# Reshaping a nanobody against a RelE/ParE family toxin

Target, a bacterial type II toxin-antitoxin system toxin of the RelE/ParE family: MRIVFRARALRHLREIEHHIDQDNPKAAARVIVRLESAINTLADHPFSAPAGTVRGTRQLTVSGSRYLVVYLVGDDEVTILAVLHAARHIRS

Starting nanobody: QVQLVESGGGLVQAEGSLRLSCLVSGDTISLYSAGWYRQAPGKQREFVARIFILGATDYADSVRGRFTISKDNSKKTLYLQMGSLQPEDTAVYYCRLLAGDSYWGQGTQVTVSS

Co-folded model of the target and the binder:
């Protein structure tokens, strides 16, 4: 399936990169590559993550990070809605 | 080890165009996100454009519609096509690669005369 990004999700990725980059550029690079690599797996495995808190969405917890990816599964595409910092110990 | 070399900068008249190139050399990199940043004299370096691993693009509002980021994987080259250039676009332009580490080029000067 094709991966498409909403503008908000692209802004979130840029903000995550900039936030970490201020203190640790290597960590920023690793986090961004890890996030995009996890998103890329949704092209082949769009239902691998549980349903999210918002109706119709799914939430992928990105292993080895504090982030989750909120997305929709359409007929021919997976739409990335947001990339959020997990602020709670319960990851949905 | 990865090195980034920018080229294509120079002096251009207002409303002109330039294409910047960033050659990626060194160890094999299969997954990367890349972008362009710029720094005018006396200012902080600012975001210009980004192309993500999956091909999505994002731009600063000041350049949206005028600049286009792209890459050619066969040539290991990142591009920034700059159109409708204005004196405010004058800066040193840097390419950046995110691929397990963060890499920066040495920069290329773009000067837009009125």
């Amino acid at each position: 399936m094709r991966i498409v990004f909403r503008a908000r999700a692209l802004r979130h990725l840029r903000e995550i990169e900039h936030h970490i980059d201020q203190d640790n550029p290597k960590a920023a690079a690793r986090v961004i590559v890890r996030l995009e690599s996890a998103i890329n797996t949704l092209a082949d495995h769009p239902f691998s993550a549980p349903a999210g808190t918002v109706r119709g969405t799914r939430q992928l917890t990105v292993s080895g990070s504090r982030y989750l990816v909120v997305y929709l599964v359409g007929d021919d595409e997976v739409t990335i809605l947001a990339v959020l910092h997990a602020a709670r110990h319960i990851r949905s | 080890q990865v090195q980034l070399v920018e080229s294509g900068g120079g002096l251009v008249q207002a409303e002109g165009s330039l294409r910047l190139s960033c050659l990626v050399s060194g160890d094999t990199i299969s997954l990367y996100s890349a972008g362009w940043y710029r720094q005018a004299p006396g200012k902080q370096r600012e975001f210009v454009a980004r192309i993500f691993i999956l091909g999505a693009t994002d731009y600063a509002d000041s350049v949206r519609g005028r600049f286009t980021i792209s890459k050619d994987n066969s040539k290991k080259t990142l591009y920034l096509q700059m159109g409708s250039l204005q004196p405010e676009d004058t800066a040193v332009y840097y390419c950046r690669l995110l691929a397990g580490d963060s890499y920066w080029g040495q920069g290329t000067q773009v000067t837009v005369s009125s």

The site is mostly helical. The binder's CDR2 covers a hydrophobic patch, including target Phe5, Leu10 and Leu13, and reaches Glu36. Binder Arg50, Asp58 and Arg96 pair with charges on the target, while CDR3 lies over target Pro25, Lys26 and Ala29. Numbering is sequential along each chain, not an antibody scheme.

All structures and binding effects here are computed, not measured. Each variant is compared with the parent sequence, the best design up to that point.

## 1. R96N

Binder Arg96 forms salt bridges with target Glu17 and Asp21. Under R96N, the predicted interface becomes weaker. The variant cannot be placed reliably, probably because a short, neutral asparagine cannot satisfy this acidic pair.

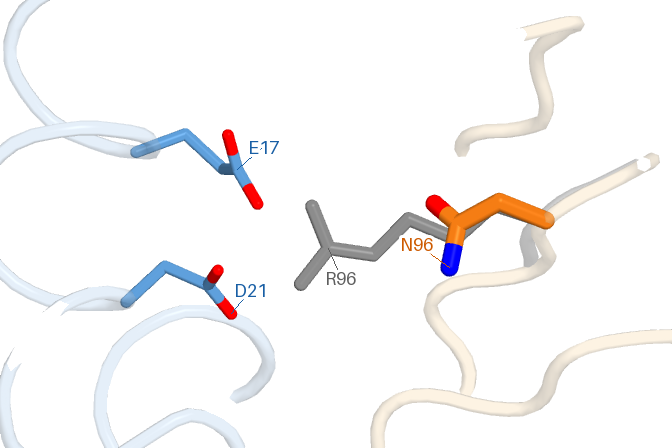
R96N beside target Glu17 and Asp21, with the old side chain gray, the new one orange and target residues blue. These views use one predicted model apiece and draw its polar contacts as dashes; the description keeps to bonds found in a majority of the models.

## 2. I53A, L54V, A56L and S102A

Binder Ile53 contacts target Val33 and Glu36, and Leu54 sits against Ile3, Phe5, Ile39 and Asn40. Ala56 meets target Phe5 and Leu10, and Ser102 meets Pro25. With these substitutions, predicted affinity decreases. No dependable binding mode emerges; reshaping CDR2 may spoil its hydrophobic fit.

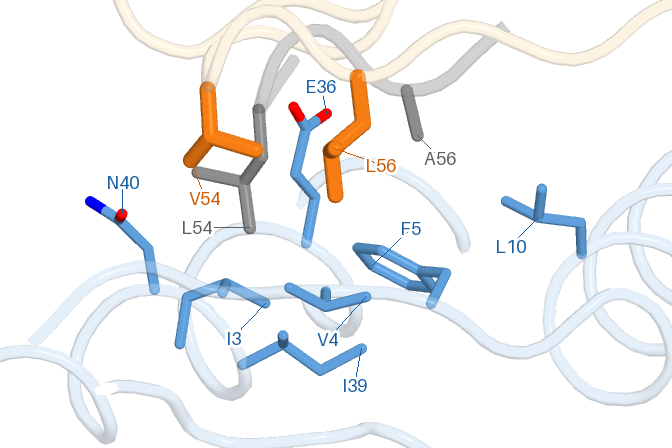
L54V and A56L near target Ile3, Phe5, Leu10 and Ile39.

## 3. F52S, Y59L, L98V and G100V

Binder Phe52 rests on target Leu10, Leu13 and Glu36, and Leu98 on Glu17, Ala29 and Ile32. Tyr59 grazes target Arg14, and Gly100 skims the Lys26–Val33 stretch. When these substitutions are introduced, the modelled complex is much weaker. Its geometry is uncertain, but shrinking Phe52 and Leu98 plausibly leaves hydrophobic surface uncovered.

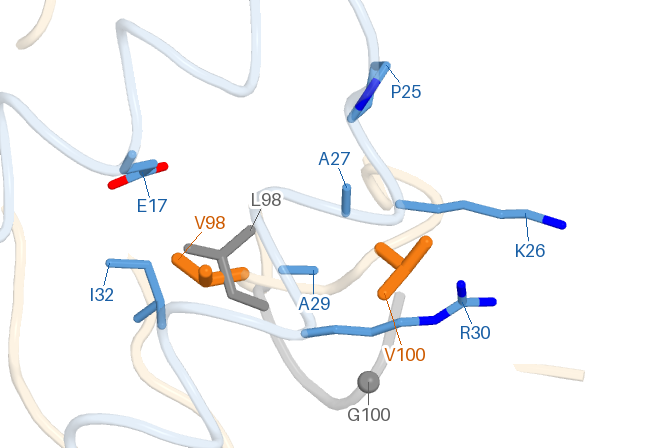
L98V and G100V laid onto the parent's pose, near target Glu17, Lys26, Ala29 and Ile32.

## 4. F52M

Here only binder Phe52 changes, over target Leu10, Leu13 and Glu36. Under F52M, the predicted interface becomes much stronger, and this variant becomes the parent.

Met52 keeps target Leu13 and Glu36 and trades Leu10 for Phe5, while binder Leu54 loses Phe5 and Ala56 loses Leu10. A flexible side chain may settle better here, though the contacts hardly explain so large a gain.

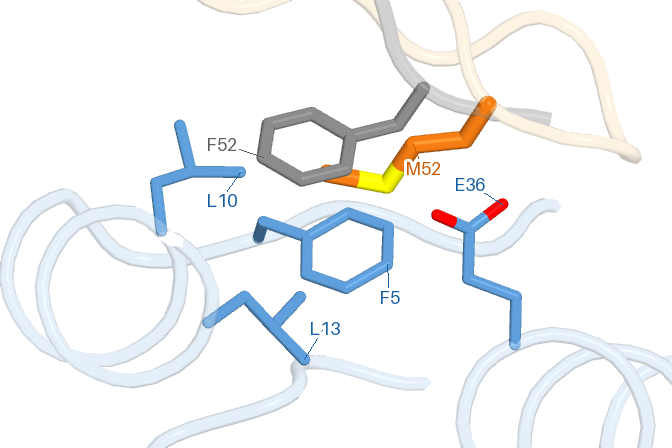
F52M among target Phe5, Leu10, Leu13 and Glu36.

## 5. S33A, A99S, G100P and D101G

Binder Ser33 hydrogen-bonds to target Glu36. In CDR3, Ala99 and Gly100 lie loosely near target Arg30, and Asp101 leans on Lys26. With these substitutions, computed affinity falls sharply. The binder finds no settled position, perhaps because a hydrogen bond goes while proline and glycine alter the loop's backbone.

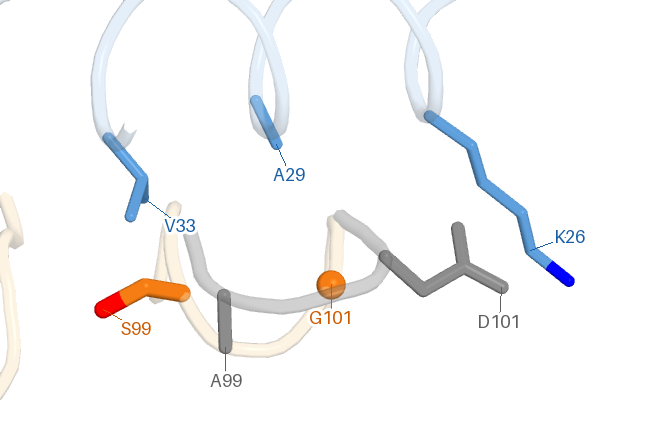
D101G and A99S near target Lys26, Ala29 and Val33.

## 6. S33A

This variant isolates the binder hydroxyl that bonds to target Glu36. When S33A is introduced, the predicted complex is much weaker. Ala33 only brushes target Ile32 and Glu36; binder Met52 gains Leu10, but Asp58 fits less closely against Arg14. In this parent, the hydrogen bond appears important.

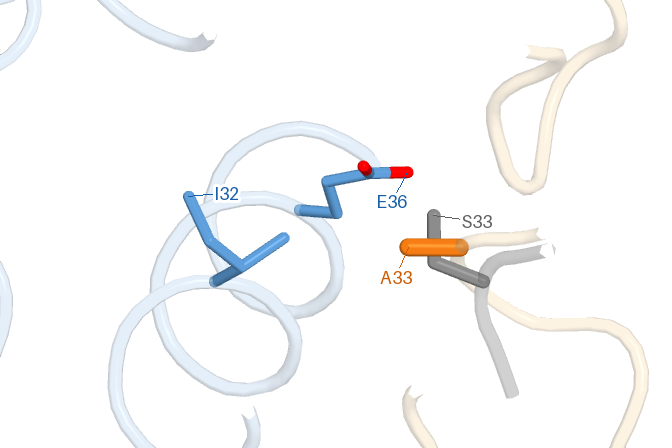
S33A beside target Ile32 and Glu36.

## 7. M52Y and G100S

Binder Met52 contacts target Phe5, Leu13 and Glu36, while Gly100 grazes Lys26 and Arg30. Under this pair, the modelled interface becomes much weaker.

Tyr52 exchanges target Phe5 for Leu10, and Ser100 stays peripheral. Binder Leu54 gains Phe5 and Glu36, including a backbone hydrogen bond, but Asp58 loosens against Arg14 and Ser102 leaves Pro25. The ring may fit poorly in these surroundings, although its effect is not isolated.

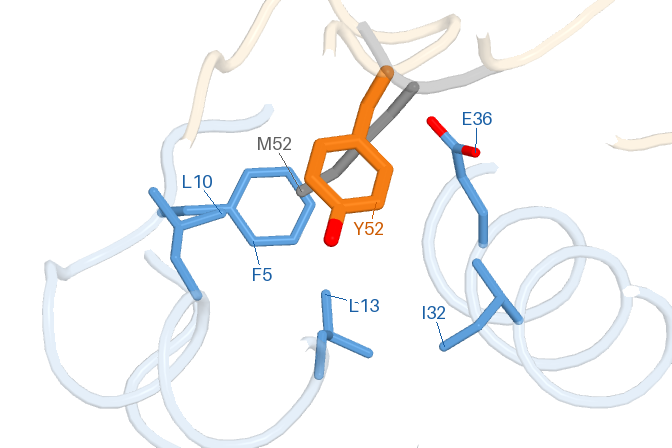
M52Y among target Phe5, Leu10, Leu13, Ile32 and Glu36.

## 8. G100S

Binder Gly100, at the fringe of target Lys26 and Arg30, now changes alone. As a result of G100S, predicted affinity decreases. Ser100 adds a backbone hydrogen bond to target Arg30, so the contacts do not explain the loss.

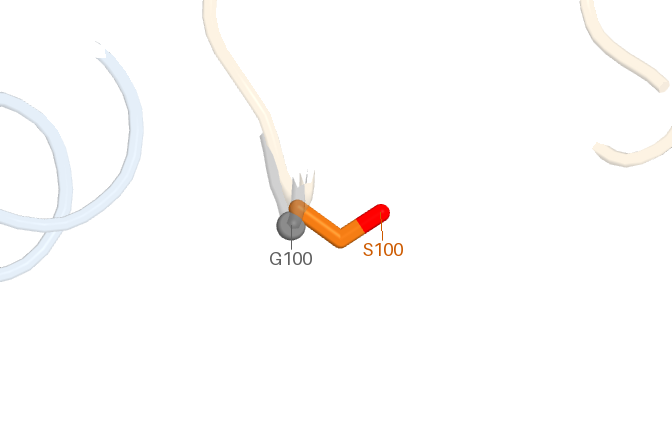
G100S, with no target residue close enough to be drawn.

## 9. I53A

Binder Ile53 lies against target Val33 and Glu36, bonding to the latter through the backbone. When I53A is introduced, the computed complex is weaker. The hydrogen bond survives and binder Leu54 regains Phe5, but Asp58 eases off Arg14. Losing isoleucine's packing probably costs this parent.

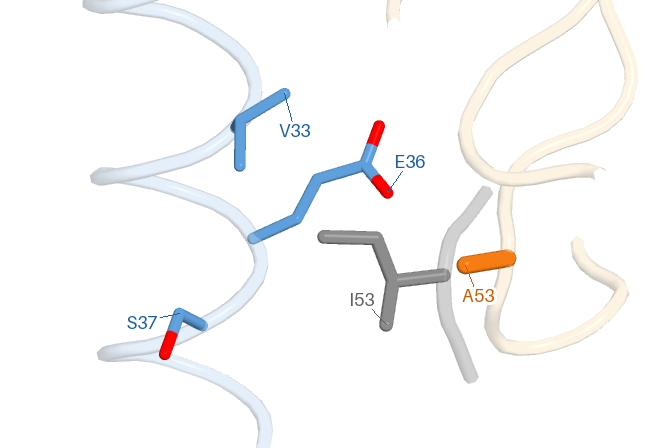
I53A near target Val33, Glu36 and Ser37.

## 10. S33K

Lysine replaces binder Ser33, the hydrogen-bond partner of target Glu36. Under S33K, the predicted interface becomes much weaker, with no trustworthy placement. The charge looks complementary, but there may be room only for a small residue.

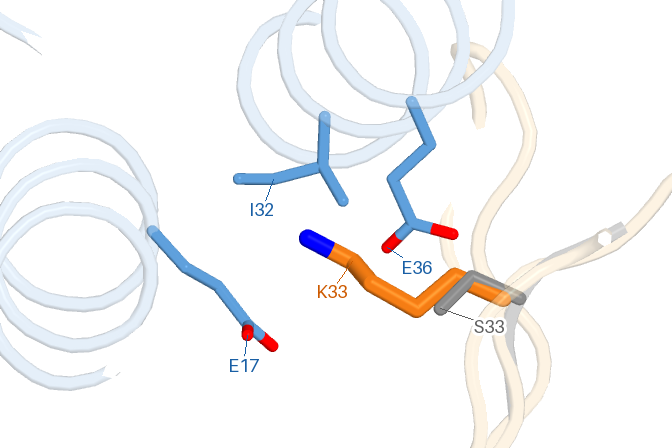
S33K laid onto the parent's pose, near target Glu17, Ile32 and Glu36.

## 11. S33A, M52N, I53A and G100S

Binder Ser33, Met52 and Ile53 all meet target Glu36. Met52 also reaches Phe5 and Leu13, Ile53 reaches Val33, and Gly100 skims Lys26 and Arg30. With these substitutions, predicted affinity increases, and all are carried forward.

Asn52 keeps target Phe5 and Glu36, Ala53 both bonds to and rests on Glu36, and Ala33 and Ser100 touch only lightly. Binder Tyr32 gains target Val33, and Leu54 gains Phe5 and Glu36. S33A, I53A and G100S were each unfavorable alone, so the effects seem interdependent: smaller side chains may let CDR1 and CDR2 reseat together. M52N is never tested separately.

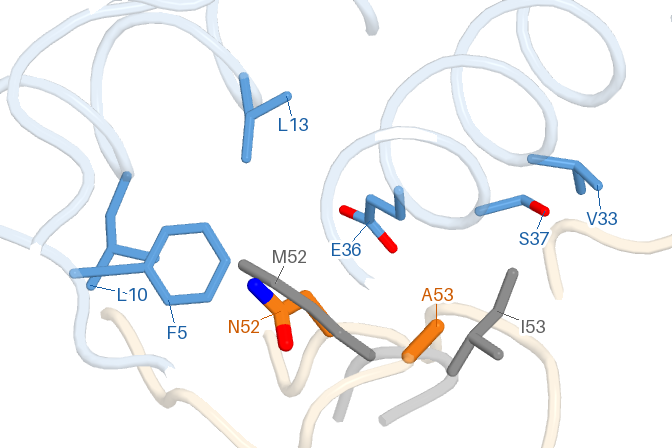
M52N and I53A near target Phe5, Leu13, Val33 and Glu36.

## 12. L54E, L98Y, S100N and D101N

Binder Leu54 nestles among target Ile3, Phe5, Glu36, Ile39 and Asn40. Leu98 covers target Glu17, Ala29 and Ile32, while Ser100 and Asp101 border Lys26. When these substitutions are introduced, the modelled complex is much weaker. Its arrangement is unresolved; a carboxylate in a hydrophobic pocket beside target Glu36 is one likely cause.

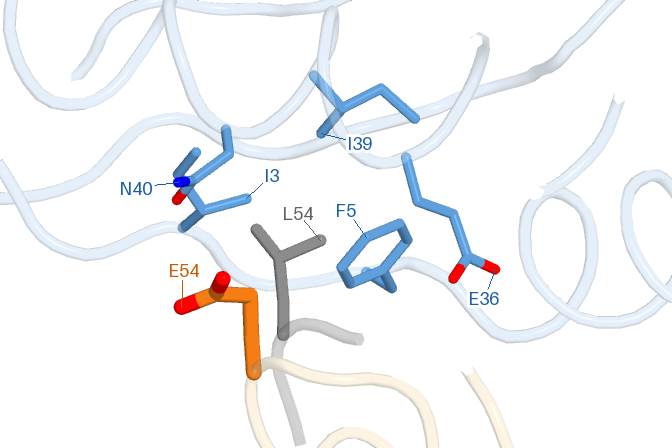
L54E laid onto the parent's pose, near target Ile3, Phe5, Glu36 and Ile39.

## 13. L54S, T57I, D58L and R96P

Binder Leu54 fills that pocket, and Thr57 and Asp58 border target Leu10. Asp58 also pairs with target Arg14, and Arg96 with Glu17 and Asp21. Under these substitutions, the predicted interface becomes much weaker.

The binder docks differently: Ser54 hydrogen-bonds to target Asp21, Ile57 grazes Lys26, Leu58 meets Ala29 and Arg30, and Pro96 has no steady partner. Removing charged and hydrophobic anchors together probably frees it to move.

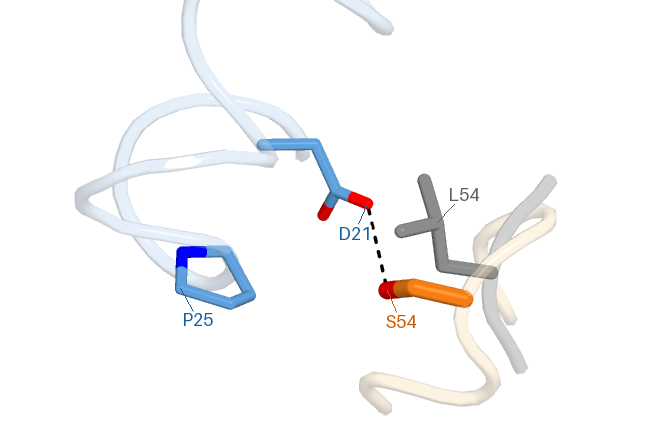
L54S near target Asp21 and Pro25, with the old binder laid onto the new pose.

## 14. L54V and L98D

Binder Leu54 contacts the target's Phe5–Ile39 pocket, and Leu98 contacts Glu17, Ala29 and Ile32. As a result of this pair, computed affinity drops steeply, and the docking is unreliable. Valine may fall short in the pocket, while aspartate would bring negative charge close to target Glu17.

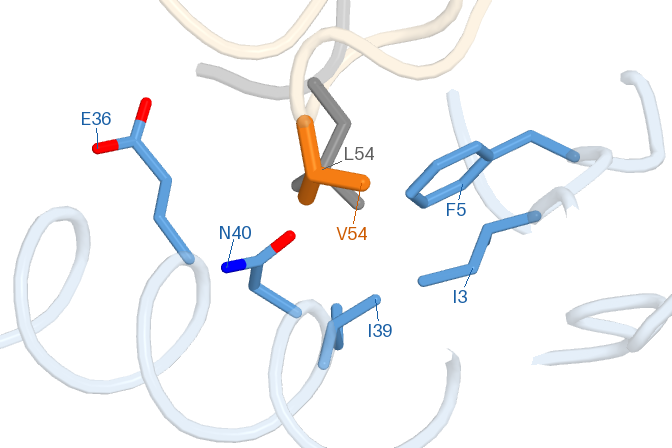
L54V near target Ile3, Phe5, Ile39 and Asn40.

## 15. A34V and N52Y

Binder Ala34 has no steady target contact, while Asn52 touches target Phe5 and Glu36. When these substitutions are introduced, the predicted complex is tighter, and this becomes the parent.

Tyr52 spans target Leu10, Leu13, Ile32 and Glu36; Val34 still makes no lasting contact. Backbone hydrogen bonds appear from binder Leu54 to Glu36 and Ser100 to Arg30. Meanwhile, binder Arg50 loses a salt bridge to Glu36, Ala53 its packing there, and Leu54 its contact with Ile3.

Variant 7 also carried Tyr52 and fared poorly. Ala33 and Ala53 may now make room for the ring, or Val34 may support it from within the nanobody.

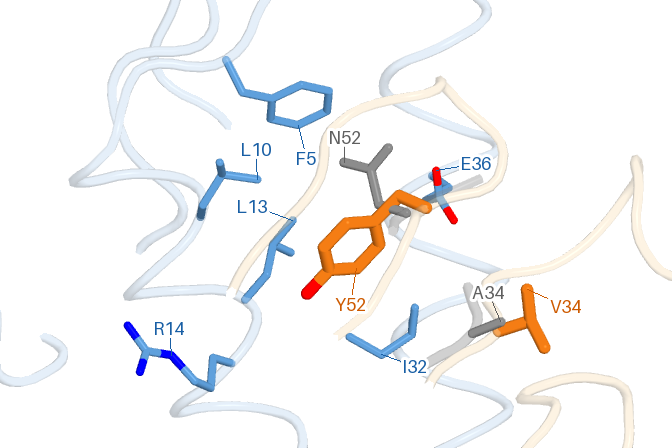
N52Y and A34V, with target Leu10, Leu13, Ile32 and Glu36.

## 16. R50Y, L54M, Y59I and L98Y

Binder Arg50 forms a salt bridge with target Glu17, and Tyr59 grazes Arg14. Leu54 occupies its pocket, and Leu98 covers target Ala29 and Ile32. Under these substitutions, the modelled interface becomes much weaker.

Met54 and Ile59 preserve their predecessors' contacts, and Tyr98 adds a hydrogen bond to target Glu17. However, Tyr50 scarcely reaches Glu17, and binder Ser100 loses its bond to Arg30. The missing salt bridge is the likeliest cost, though it is not isolated.

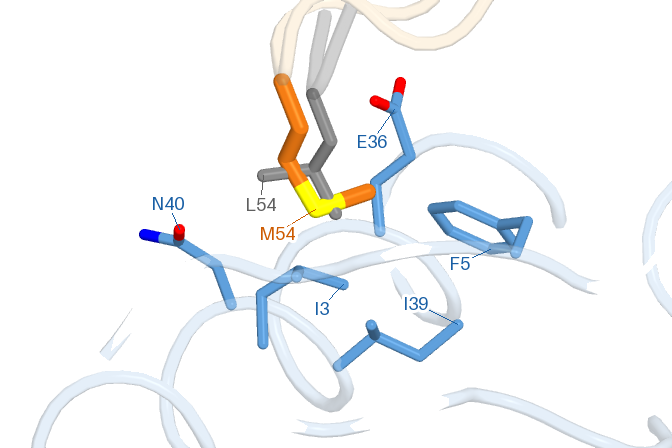
L54M near target Phe5, Glu36, Ile39 and Asn40.

## 17. A53R, A99W, D101Q and S102W

Binder Ala53 makes a backbone hydrogen bond to target Glu36, Ala99 skims Ala29, Arg30 and Val33, Asp101 meets Lys26, and Ser102 meets Pro25. With these substitutions, predicted affinity decreases greatly. No convincing complex forms, perhaps because the bulky replacements crowd the target helix.

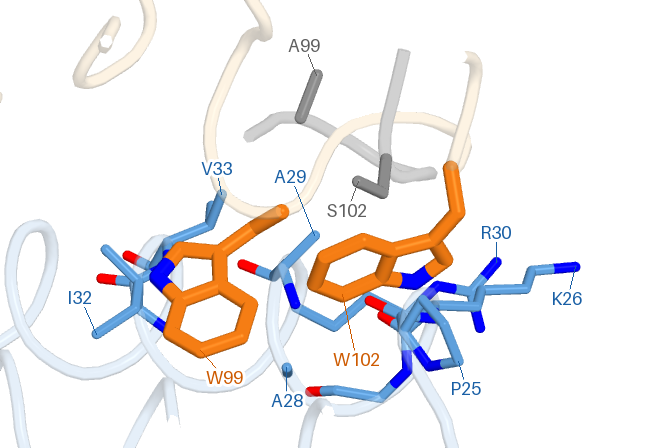
A99W and S102W laid onto the parent's pose, near target Pro25, Lys26, Ala29 and Val33.

## The resulting design

Variant 15 is the best overall, carrying S33A, A34V, F52Y, I53A and G100S relative to the start. Its interface is confidently modelled, and its predicted binding is much stronger than the starting nanobody's.

Final sequence: QVQLVESGGGLVQAEGSLRLSCLVSGDTISLYAVGWYRQAPGKQREFVARIYALGATDYADSVRGRFTISKDNSKKTLYLQMGSLQPEDTAVYYCRLLASDSYWGQGTQVTVSS

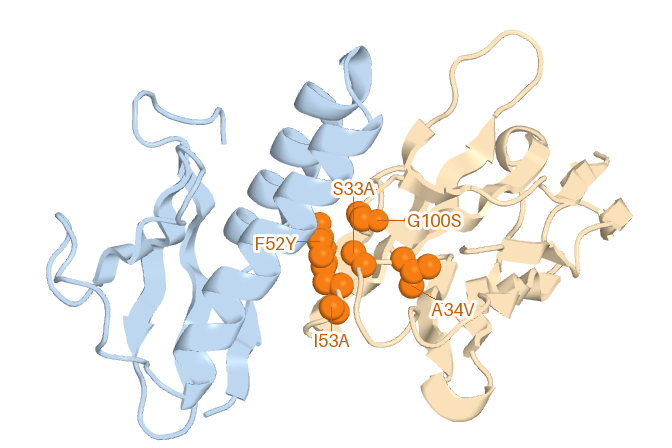
The final complex, with the target pale blue, the binder pale orange and side chains differing from the start as orange spheres.

## What this target wants

The predictions favor complementary charges along one target helix: binder Arg96 against Glu17 and Asp21, Arg50 against Glu17, and Asp58 against Arg14. Only Arg96 was tested alone. The binder's framework contributes too, with Tyr37 hydrogen-bonding to Glu17 and Phe47 lying against Arg14.

They also favor hydrophobic cover, with binder Leu54 against target Phe5 and Ile39, and Leu98 over Ala29 and Ile32. Every variant replacing either leucine fared worse, though always with other substitutions. The CDR2 backbone should stay within hydrogen-bonding reach of target Glu36.

Binder position 52, over target Leu13, depends on its neighbors. Methionine suits Ser33 and Ile53, whereas tyrosine does well with Ala33, Val34 and Ala53, so these positions are best designed together. The predictions argue against lysine at binder position 33 and, more tentatively, against acids at 54 or 98 and bulky residues at 99 and 102.